# A helical minibinder against a TetR/AcrR family regulator

The binder covered a mostly helical surface on a TetR/AcrR family transcriptional regulator from Bacteroides fragilis, where aliphatic and aromatic side chains lay among polar and charged ones. All structures were computed, and each change in binding reflected how a structure prediction model rated that variant's interface, with nothing measured.

Target sequence: MDMEQVCDMAVALFRHQGIRATRMEDVRMSLDISKDVFYGAFPDKEALLWECIQSEIKREEEVIERLRLRMGSPLKFIIKLYSHSMRYFGSFHVSFFRDLRRYPRCHAELNRPYCNIEDEI

Starting binder, 71 residues: MEPERLRERIRELLRRARETDDEEEAARIGLRLQIAAFRLRVHTGGGASEEVEESMREANEAAAEALRRFL

Modelled complex:
């Protein structure tokens, strides 16, 4: 089972339609993963959401570092990072935020003062 | 962070964005505004007031104006 592929599919659905509307079976079946393998890794929706949050944090850190290395100046770096962040943070449907409060561990993780994009700039 | 402190941070960042004449600073403020607004939406469950949505539009406009000089 490709964990990154699972998180990419689930994140896309969570962002587009919210967490309640995204069924774990929809993610599993879309990627043709067996029930034993999938639910062995993700016992419930909060477990899947948690892994998605960790995967997205790691990916955003990699994007920031790639932009820092590839941009020729601090100004170009900040402009490109801003453009990326507009697309990223602007793509969340209101249902995502409404639903997130049902998942206390995940909610706390996204409220942590160390959600680290701001600190890395 | 408590929603009231996040709202105050957003207001302060908007004030600085309007006062700055430095393109790099404006872009950094815009980025910080997007993060603060996202965190506020997490706190409020997406039922954020018209004030939060207007703050996002103002931040985007300020950052877009700074970027126009680059293009």
């Amino acid at each position: 089972m490709d964990m990154e592929q699972v998180c990419d599919m689930a994140v896309a659905l969570f962002r587009h339609q919210g967490i309640r509307a995204t069924r774990m079976e929809d993610v599993r079946m879309s990627l043709d993963i067996s029930k034993d393998v999938f639910y062995g890794a993700f016992p419930d929706k909060e477990a899947l959401l948690w892994e998605c949050i960790q995967s997205e944090i790691k990916r955003e850190e990699e994007v920031i570092e790639r932009l820092r290395l590839r941009m020729g100046s601090p100004l170009k770096f900040i402009i490109k990072l801003y453009s990326h962040s507009m697309r990223y943070f602007g793509s969340f449907h209101v249902s995502f935020f409404r639903d997130l409060r049902r998942y206390p561990r995940c909610h706390a993780e996204l409220n942590r003062p160390y959600c680290n994009i701001e600190d890395e700039i | 962070m408590e929603p009231e402190r996040l709202r105050e941070r957003i207001r302060e960042l908007l004030r600085r964005a309007r006062e700055t004449d430095d393109e790099e600073e404006a872009a950094r403020i815009g980025l910080r505004l997007q993060i603060a607004a996202f965190r506020l939406r997490v706190h409020t469950g997406g039922g954020a007031s018209e004030e939060v949505e207007e703050s996002m539009r103002e931040a985007n406009e300020a950052a877009a104006e700074a970027l126009r000089r680059f293009l």

Binder helix 2 ran across the site from target L75 and I78, past F89 and F97, to H107. Helix 3 lay alongside it, against target I79 and Y82. Each step made one or two replacements in the best design so far and was compared with that design.

## The middle of helix 2, and helix 1

Step 1 combined L31F and R41I in helix 2. Binder L31 had rested against target L81 and I121, and R41 against target F97. Predicted affinity was lower, and the pair was dropped. The variant could not be placed reliably on the target, so its contacts were unknown. A rigid phenyl ring may have fitted poorly in leucine's space, or the short, branched isoleucine may have failed to reach F97, but the two effects could not be separated.

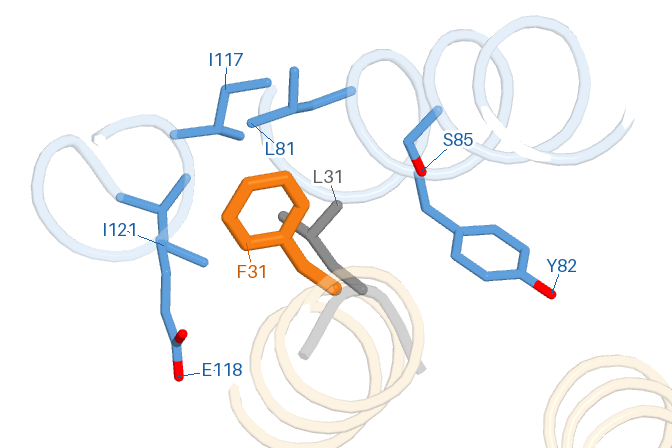
L31F near target L81, Y82 and I121, with the variant laid onto the earlier pose, the old side chain gray, the new one orange and target residues blue. Here and below, any dashes link polar atoms that lie close in one sampled model; the text goes by what most predictions agree on, which may be fewer bonds.

Step 2 made E8A in helix 1, where the glutamate had no consistent contact with the target. Predicted affinity stayed about the same, and E8 was retained. Alanine made no steady contact either, so the lost charge probably mattered little to the interface.

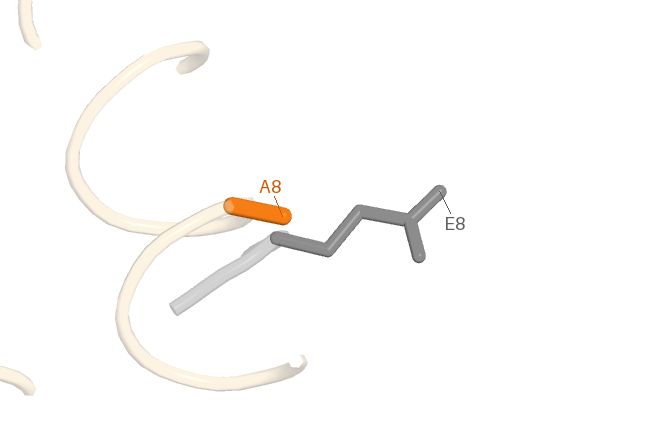
E8A, with no target residue close enough to be drawn.

Step 3 paired L31M with R32K. Binder L31 had contacted target L81 and I121, while R32 only grazed I121. The pair left predicted affinity essentially unchanged and was not kept. M31 preserved leucine's partners and added target Y82, and K32 leaned on I121. Both replacements were conservative, one staying hydrophobic and the other positive, which likely explained why they were tolerated.

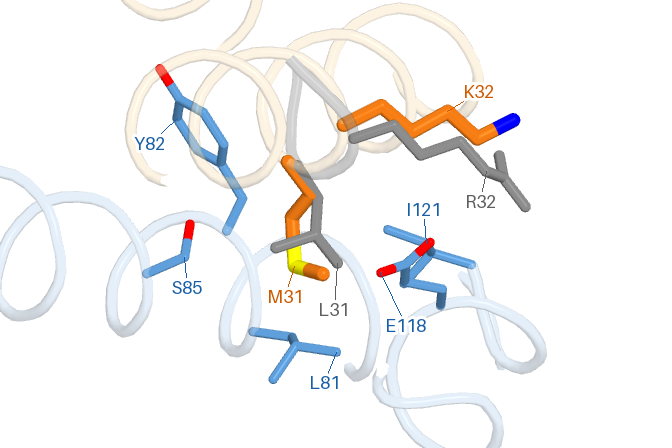
L31M and R32K beside target L81, Y82, E118 and I121.

In step 4, L31E alone replaced the leucine that lay against target L81 and I121. The variant had lower predicted affinity and was set aside. No trustworthy pose emerged. A carboxylate is costly to strip of water, and these nonpolar neighbours offered it no compensation. Together with the tolerated methionine, this suggested that position 31 needed a hydrophobic side chain.

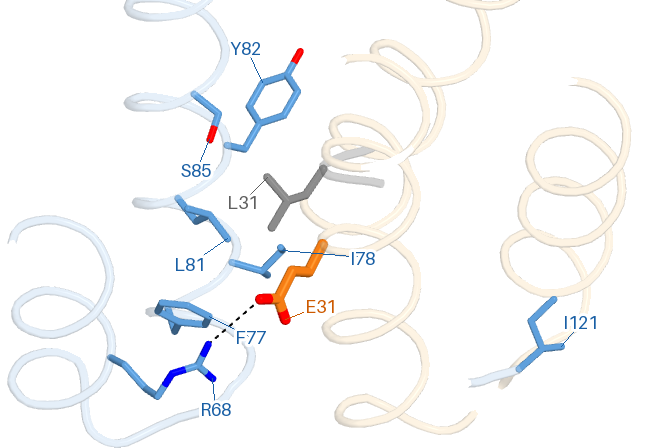
L31E among target residues including I78, L81, Y82 and I121.

## Helix 3 and the far end of helix 2

Step 5 introduced F70Y near the end of helix 3, where the phenylalanine had packed against target I79. Predicted affinity was higher, and Y70 was carried forward. The tyrosine still lay on I79, and binder A27 now touched that residue too. Tyrosine keeps the aromatic ring and adds a polar tip, which may have suited a partly exposed position. No new hydrogen bond appeared, however, and the contacts did not fully explain the gain.

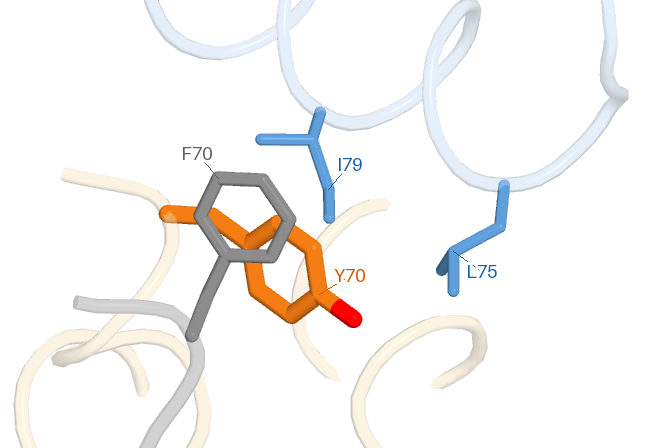
F70Y beside target L75 and I79, with the old binder laid onto the new pose.

Step 6 made V42M in helix 2. The valine had touched target F97, L100 and H107, with a backbone hydrogen bond to H107. This replacement raised predicted affinity and joined the best design so far. Methionine kept F97, H107 and the hydrogen bond, and reached target L110 and N111 in place of L100. Binder F38 also gained contact with L110, while I35 lost its contact with target E118 and R39 lost a salt bridge to it. The longer, flexible side chain probably filled this largely hydrophobic patch better than valine had.

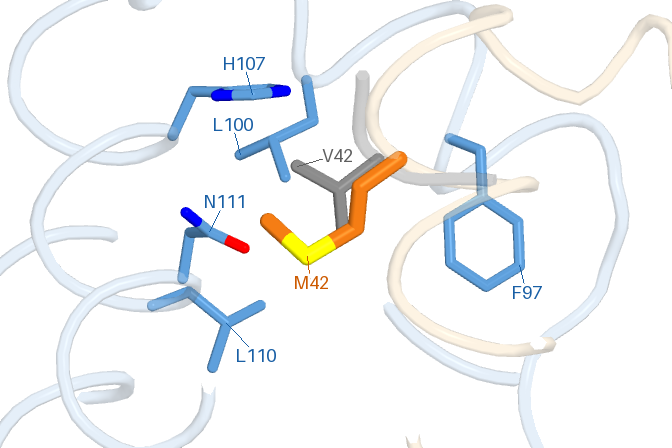
V42M among target F97, L100, H107, L110 and N111.

Step 7 brought M56I and L67F into helix 3 together. Binder M56 had no steady partner on the target, whereas L67 sat against I79 and Y82. Predicted affinity was much higher, and both replacements were kept. I56 still lacked a steady contact, but F67 spanned target I78, I79 and Y82. Helix 2 adjusted as well: L31 gained I78 and Y82, A27 left I78 and I79, and E23 took over from E24 against target L75.

A broad aromatic ring is well suited to lying between isoleucines and a tyrosine, making F67 the more plausible contributor. Neither replacement was tested alone, though, and I56 could have acted through the binder's own fold.

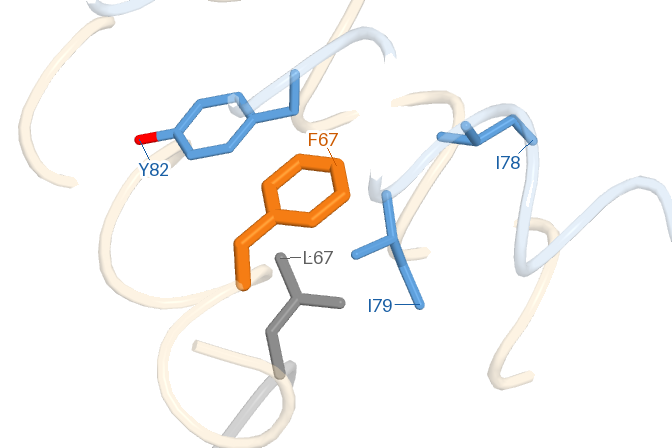
L67F against target I78, I79 and Y82, with the old binder laid onto the new pose.

## Around target H107, E118 and Y82

Step 8 tested H43F at the end of helix 2, where the histidine had leaned on target H107. Predicted affinity hardly moved, so H43 stayed. Phenylalanine touched both H107 and N111, but these polar partners probably offered little reward for a more hydrophobic ring.

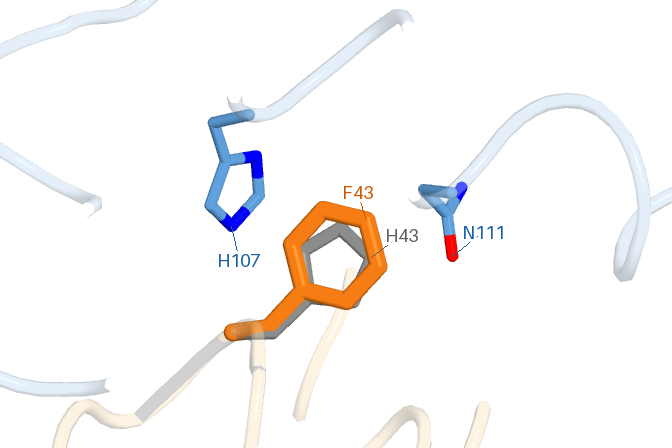
H43F next to target H107 and N111.

Step 9 made R32Q. By then, binder R32 lay against target E118 and formed a hydrogen bond to its backbone. There was no appreciable change in predicted affinity, and the replacement was not adopted. Q32 rested on target I121 instead. Elsewhere, binder R39 regained its salt bridge to E118, and I35 lost contact with target Y114. Either these shifts balanced out or the arginine's hydrogen bond had contributed little.

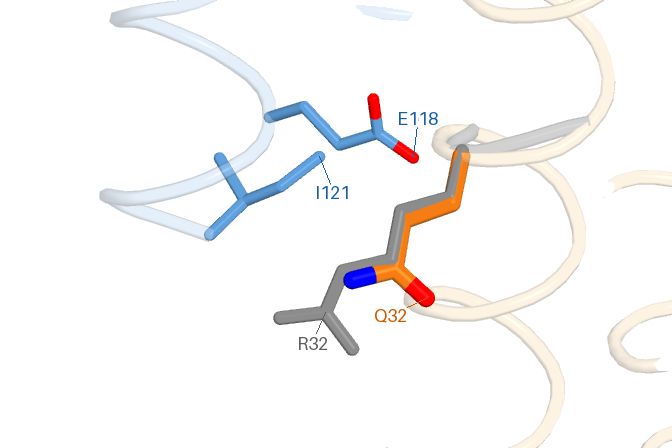
R32Q near target E118 and I121.

In step 10, V52A shortened a helix 3 side chain that had no regular contact with the target. Predicted affinity was much as before, and valine remained. A52 had no steady target partner either, and the modelled interface seemed indifferent to the smaller residue.

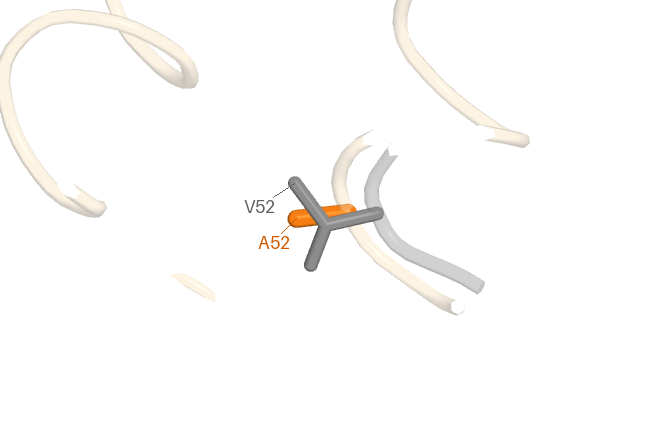
V52A, with no target residue near enough to be shown.

Step 11 tried A64L, also in helix 3, where alanine had just brushed target Y82. The variant roughly matched the best design so far in predicted affinity and was not kept. Leucine likewise only grazed Y82, and binder L71 lost its contact with that ring. The added bulk apparently found no useful space to fill.

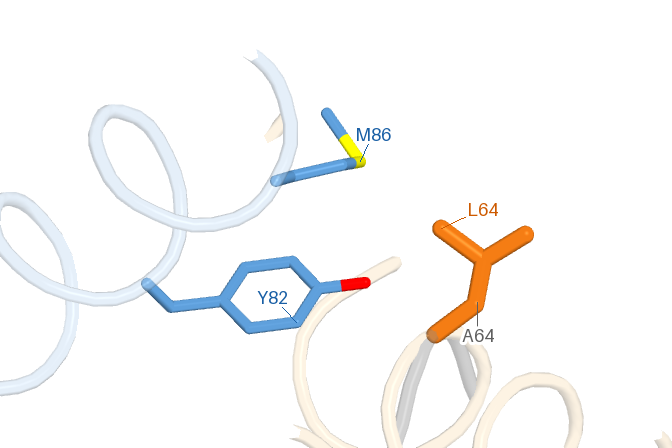
A64L near target Y82 and M86.

## Along helix 2 and at the C-terminus

Step 12 combined Q34H with M42V. Binder Q34 had formed a hydrogen bond to the backbone of target Y82 and packed against Y82, S85 and F89. M42 had contacted target F97, L110, N111 and Y114, with its backbone bonded to H107. Predicted affinity fell, and both replacements were discarded.

H34 touched Y82, M86 and F89 and bonded to S85 instead of the Y82 backbone. V42 kept methionine's other contacts but missed Y114. Binder F38 lost Y114 too, and R28 lost a hydrogen bond to the backbone of target I121. Given step 6, the return to valine probably contributed to the decline, while the histidine's own effect remained unknown.

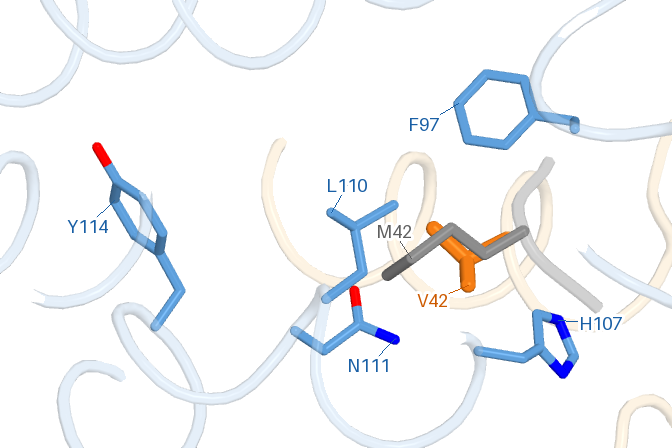
M42V among target F97, H107, L110, N111 and Y114.

Step 13 made L71K at the binder's C-terminus, where leucine had rested on target Y82. Predicted affinity held about level, and L71 was retained. Lysine made no lasting contact with the target. As in step 11, the terminal leucine's contact appeared dispensable, perhaps because a mobile chain end added little.

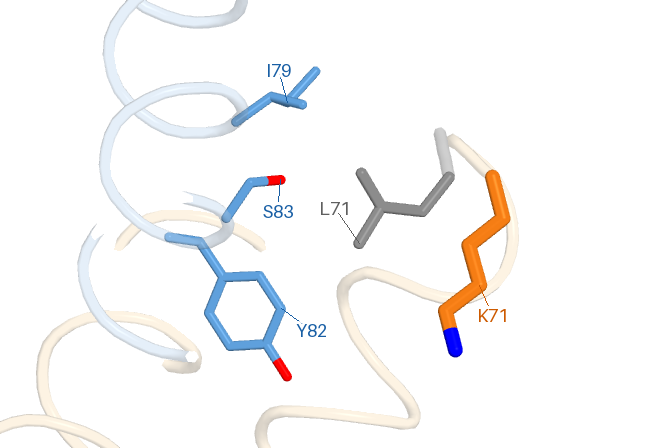
L71K near target I79, Y82 and S83.

Step 14 introduced R32Y, replacing the arginine that packed against target E118 and bonded to its backbone. The result was similar predicted affinity, so the tyrosine was not carried forward. Y32 lay on E118 without the hydrogen bond, and binder L31 lost contact with target I121. With glutamine, tyrosine and, in a pair, lysine all tolerated, position 32 seemed to require neither a charge nor a particular shape.

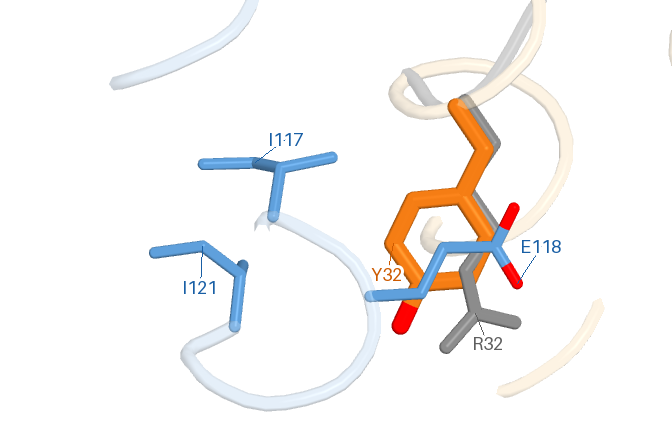
R32Y beside target I117, E118 and I121.

Step 15 reversed a charge in helix 2 with R39E. The arginine had lain along target Y114 and C115. Predicted affinity was lower with glutamate, and R39 stayed. E39 left both partners and only skimmed target N111. Binder F38 also lost Y114, and R28 lost its hydrogen bond to the I121 backbone. Glutamate was probably too short to reproduce arginine's packing, and it may have been repelled by target E118, which R39 had paired with in some models.

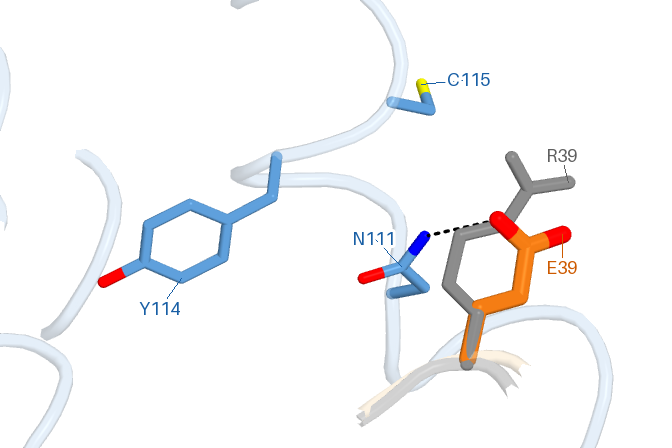
R39E near target N111, Y114 and C115.

## The tip of helix 2 and the loops

In step 16, H43S removed the binder ring that rested on target H107. Predicted affinity showed no real change, and the replacement was not kept. Serine scarcely reached H107. Since the larger contact made by phenylalanine in step 8 had also been neutral, side-chain packing here probably counted for little.

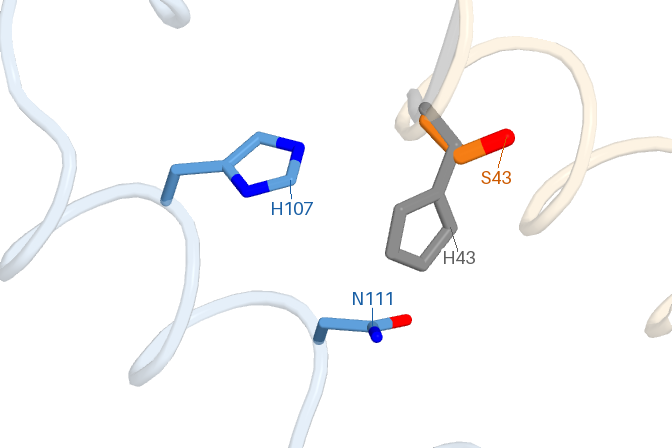
H43S beside target H107 and N111.

Step 17 made E2M near the binder's N-terminus, where glutamate had no stable target contact. This left predicted affinity about where it was, and E2 remained. Methionine found no steady partner either, presumably because it lay too far from the target.

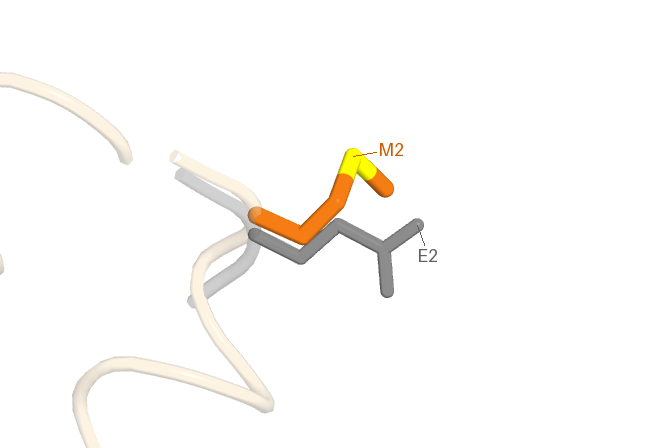
E2M, with no target residue within drawing range.

Step 18 placed G46Y in the loop after helix 2, where glycine had lightly touched target V94 and R98. Predicted affinity was effectively the same, and glycine was kept. Y46 packed against target V94 and F97. Any benefit from that contact may have been offset by the loss of glycine's backbone freedom.

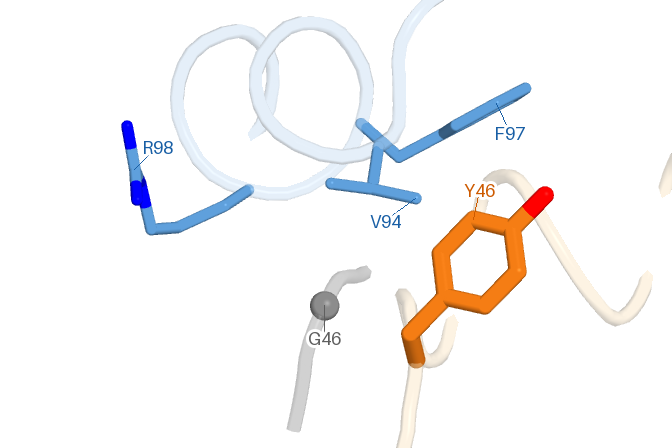
G46Y near target V94, F97 and R98.

## The whole interface

The best design overall came from step 7 and carried V42M, M56I, L67F and F70Y. Its predicted affinity was much higher than that of the starting binder, and its interface was modelled with confidence.

Final sequence: MEPERLRERIRELLRRARETDDEEEAARIGLRLQIAAFRLRMHTGGGASEEVEESIREANEAAAEAFRRYL

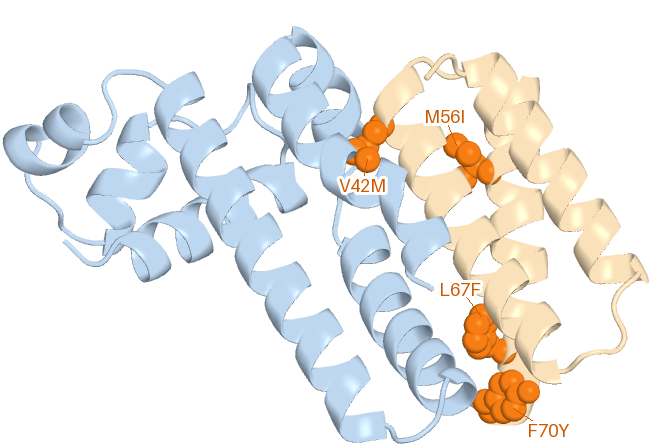
The final complex, with the target pale blue, the binder pale orange and the side chains that differ from the start shown as orange spheres.

The predictions favored hydrophobic coverage of two regions of the target. In the region from L75 to Y82, they favored an uncharged aliphatic side chain at binder position 31, tyrosine at 70 and phenylalanine at 67, the last tested only together with I56. Around target F97, L110 and Y114, they preferred the reach of methionine at binder position 42 to valine, and arginine at 39 to glutamate.

Between these regions, binder Q34 bonded to the backbone of target Y82, while I35 and F38 covered target F89 and Y114. Binder R28 bonded to the I121 backbone, R41 lay on F97, and R9 formed a salt bridge with E118. These contacts supported the modelled pose, but none of those binder residues was replaced on its own.

Binder positions 2, 8, 32, 43, 46, 52, 64 and 71 tolerated the replacements tried without a predicted gain, even when contacts were added. What the predictions disfavored was glutamate at 31 or 39, and the pairs L31F with R41I and Q34H with M42V.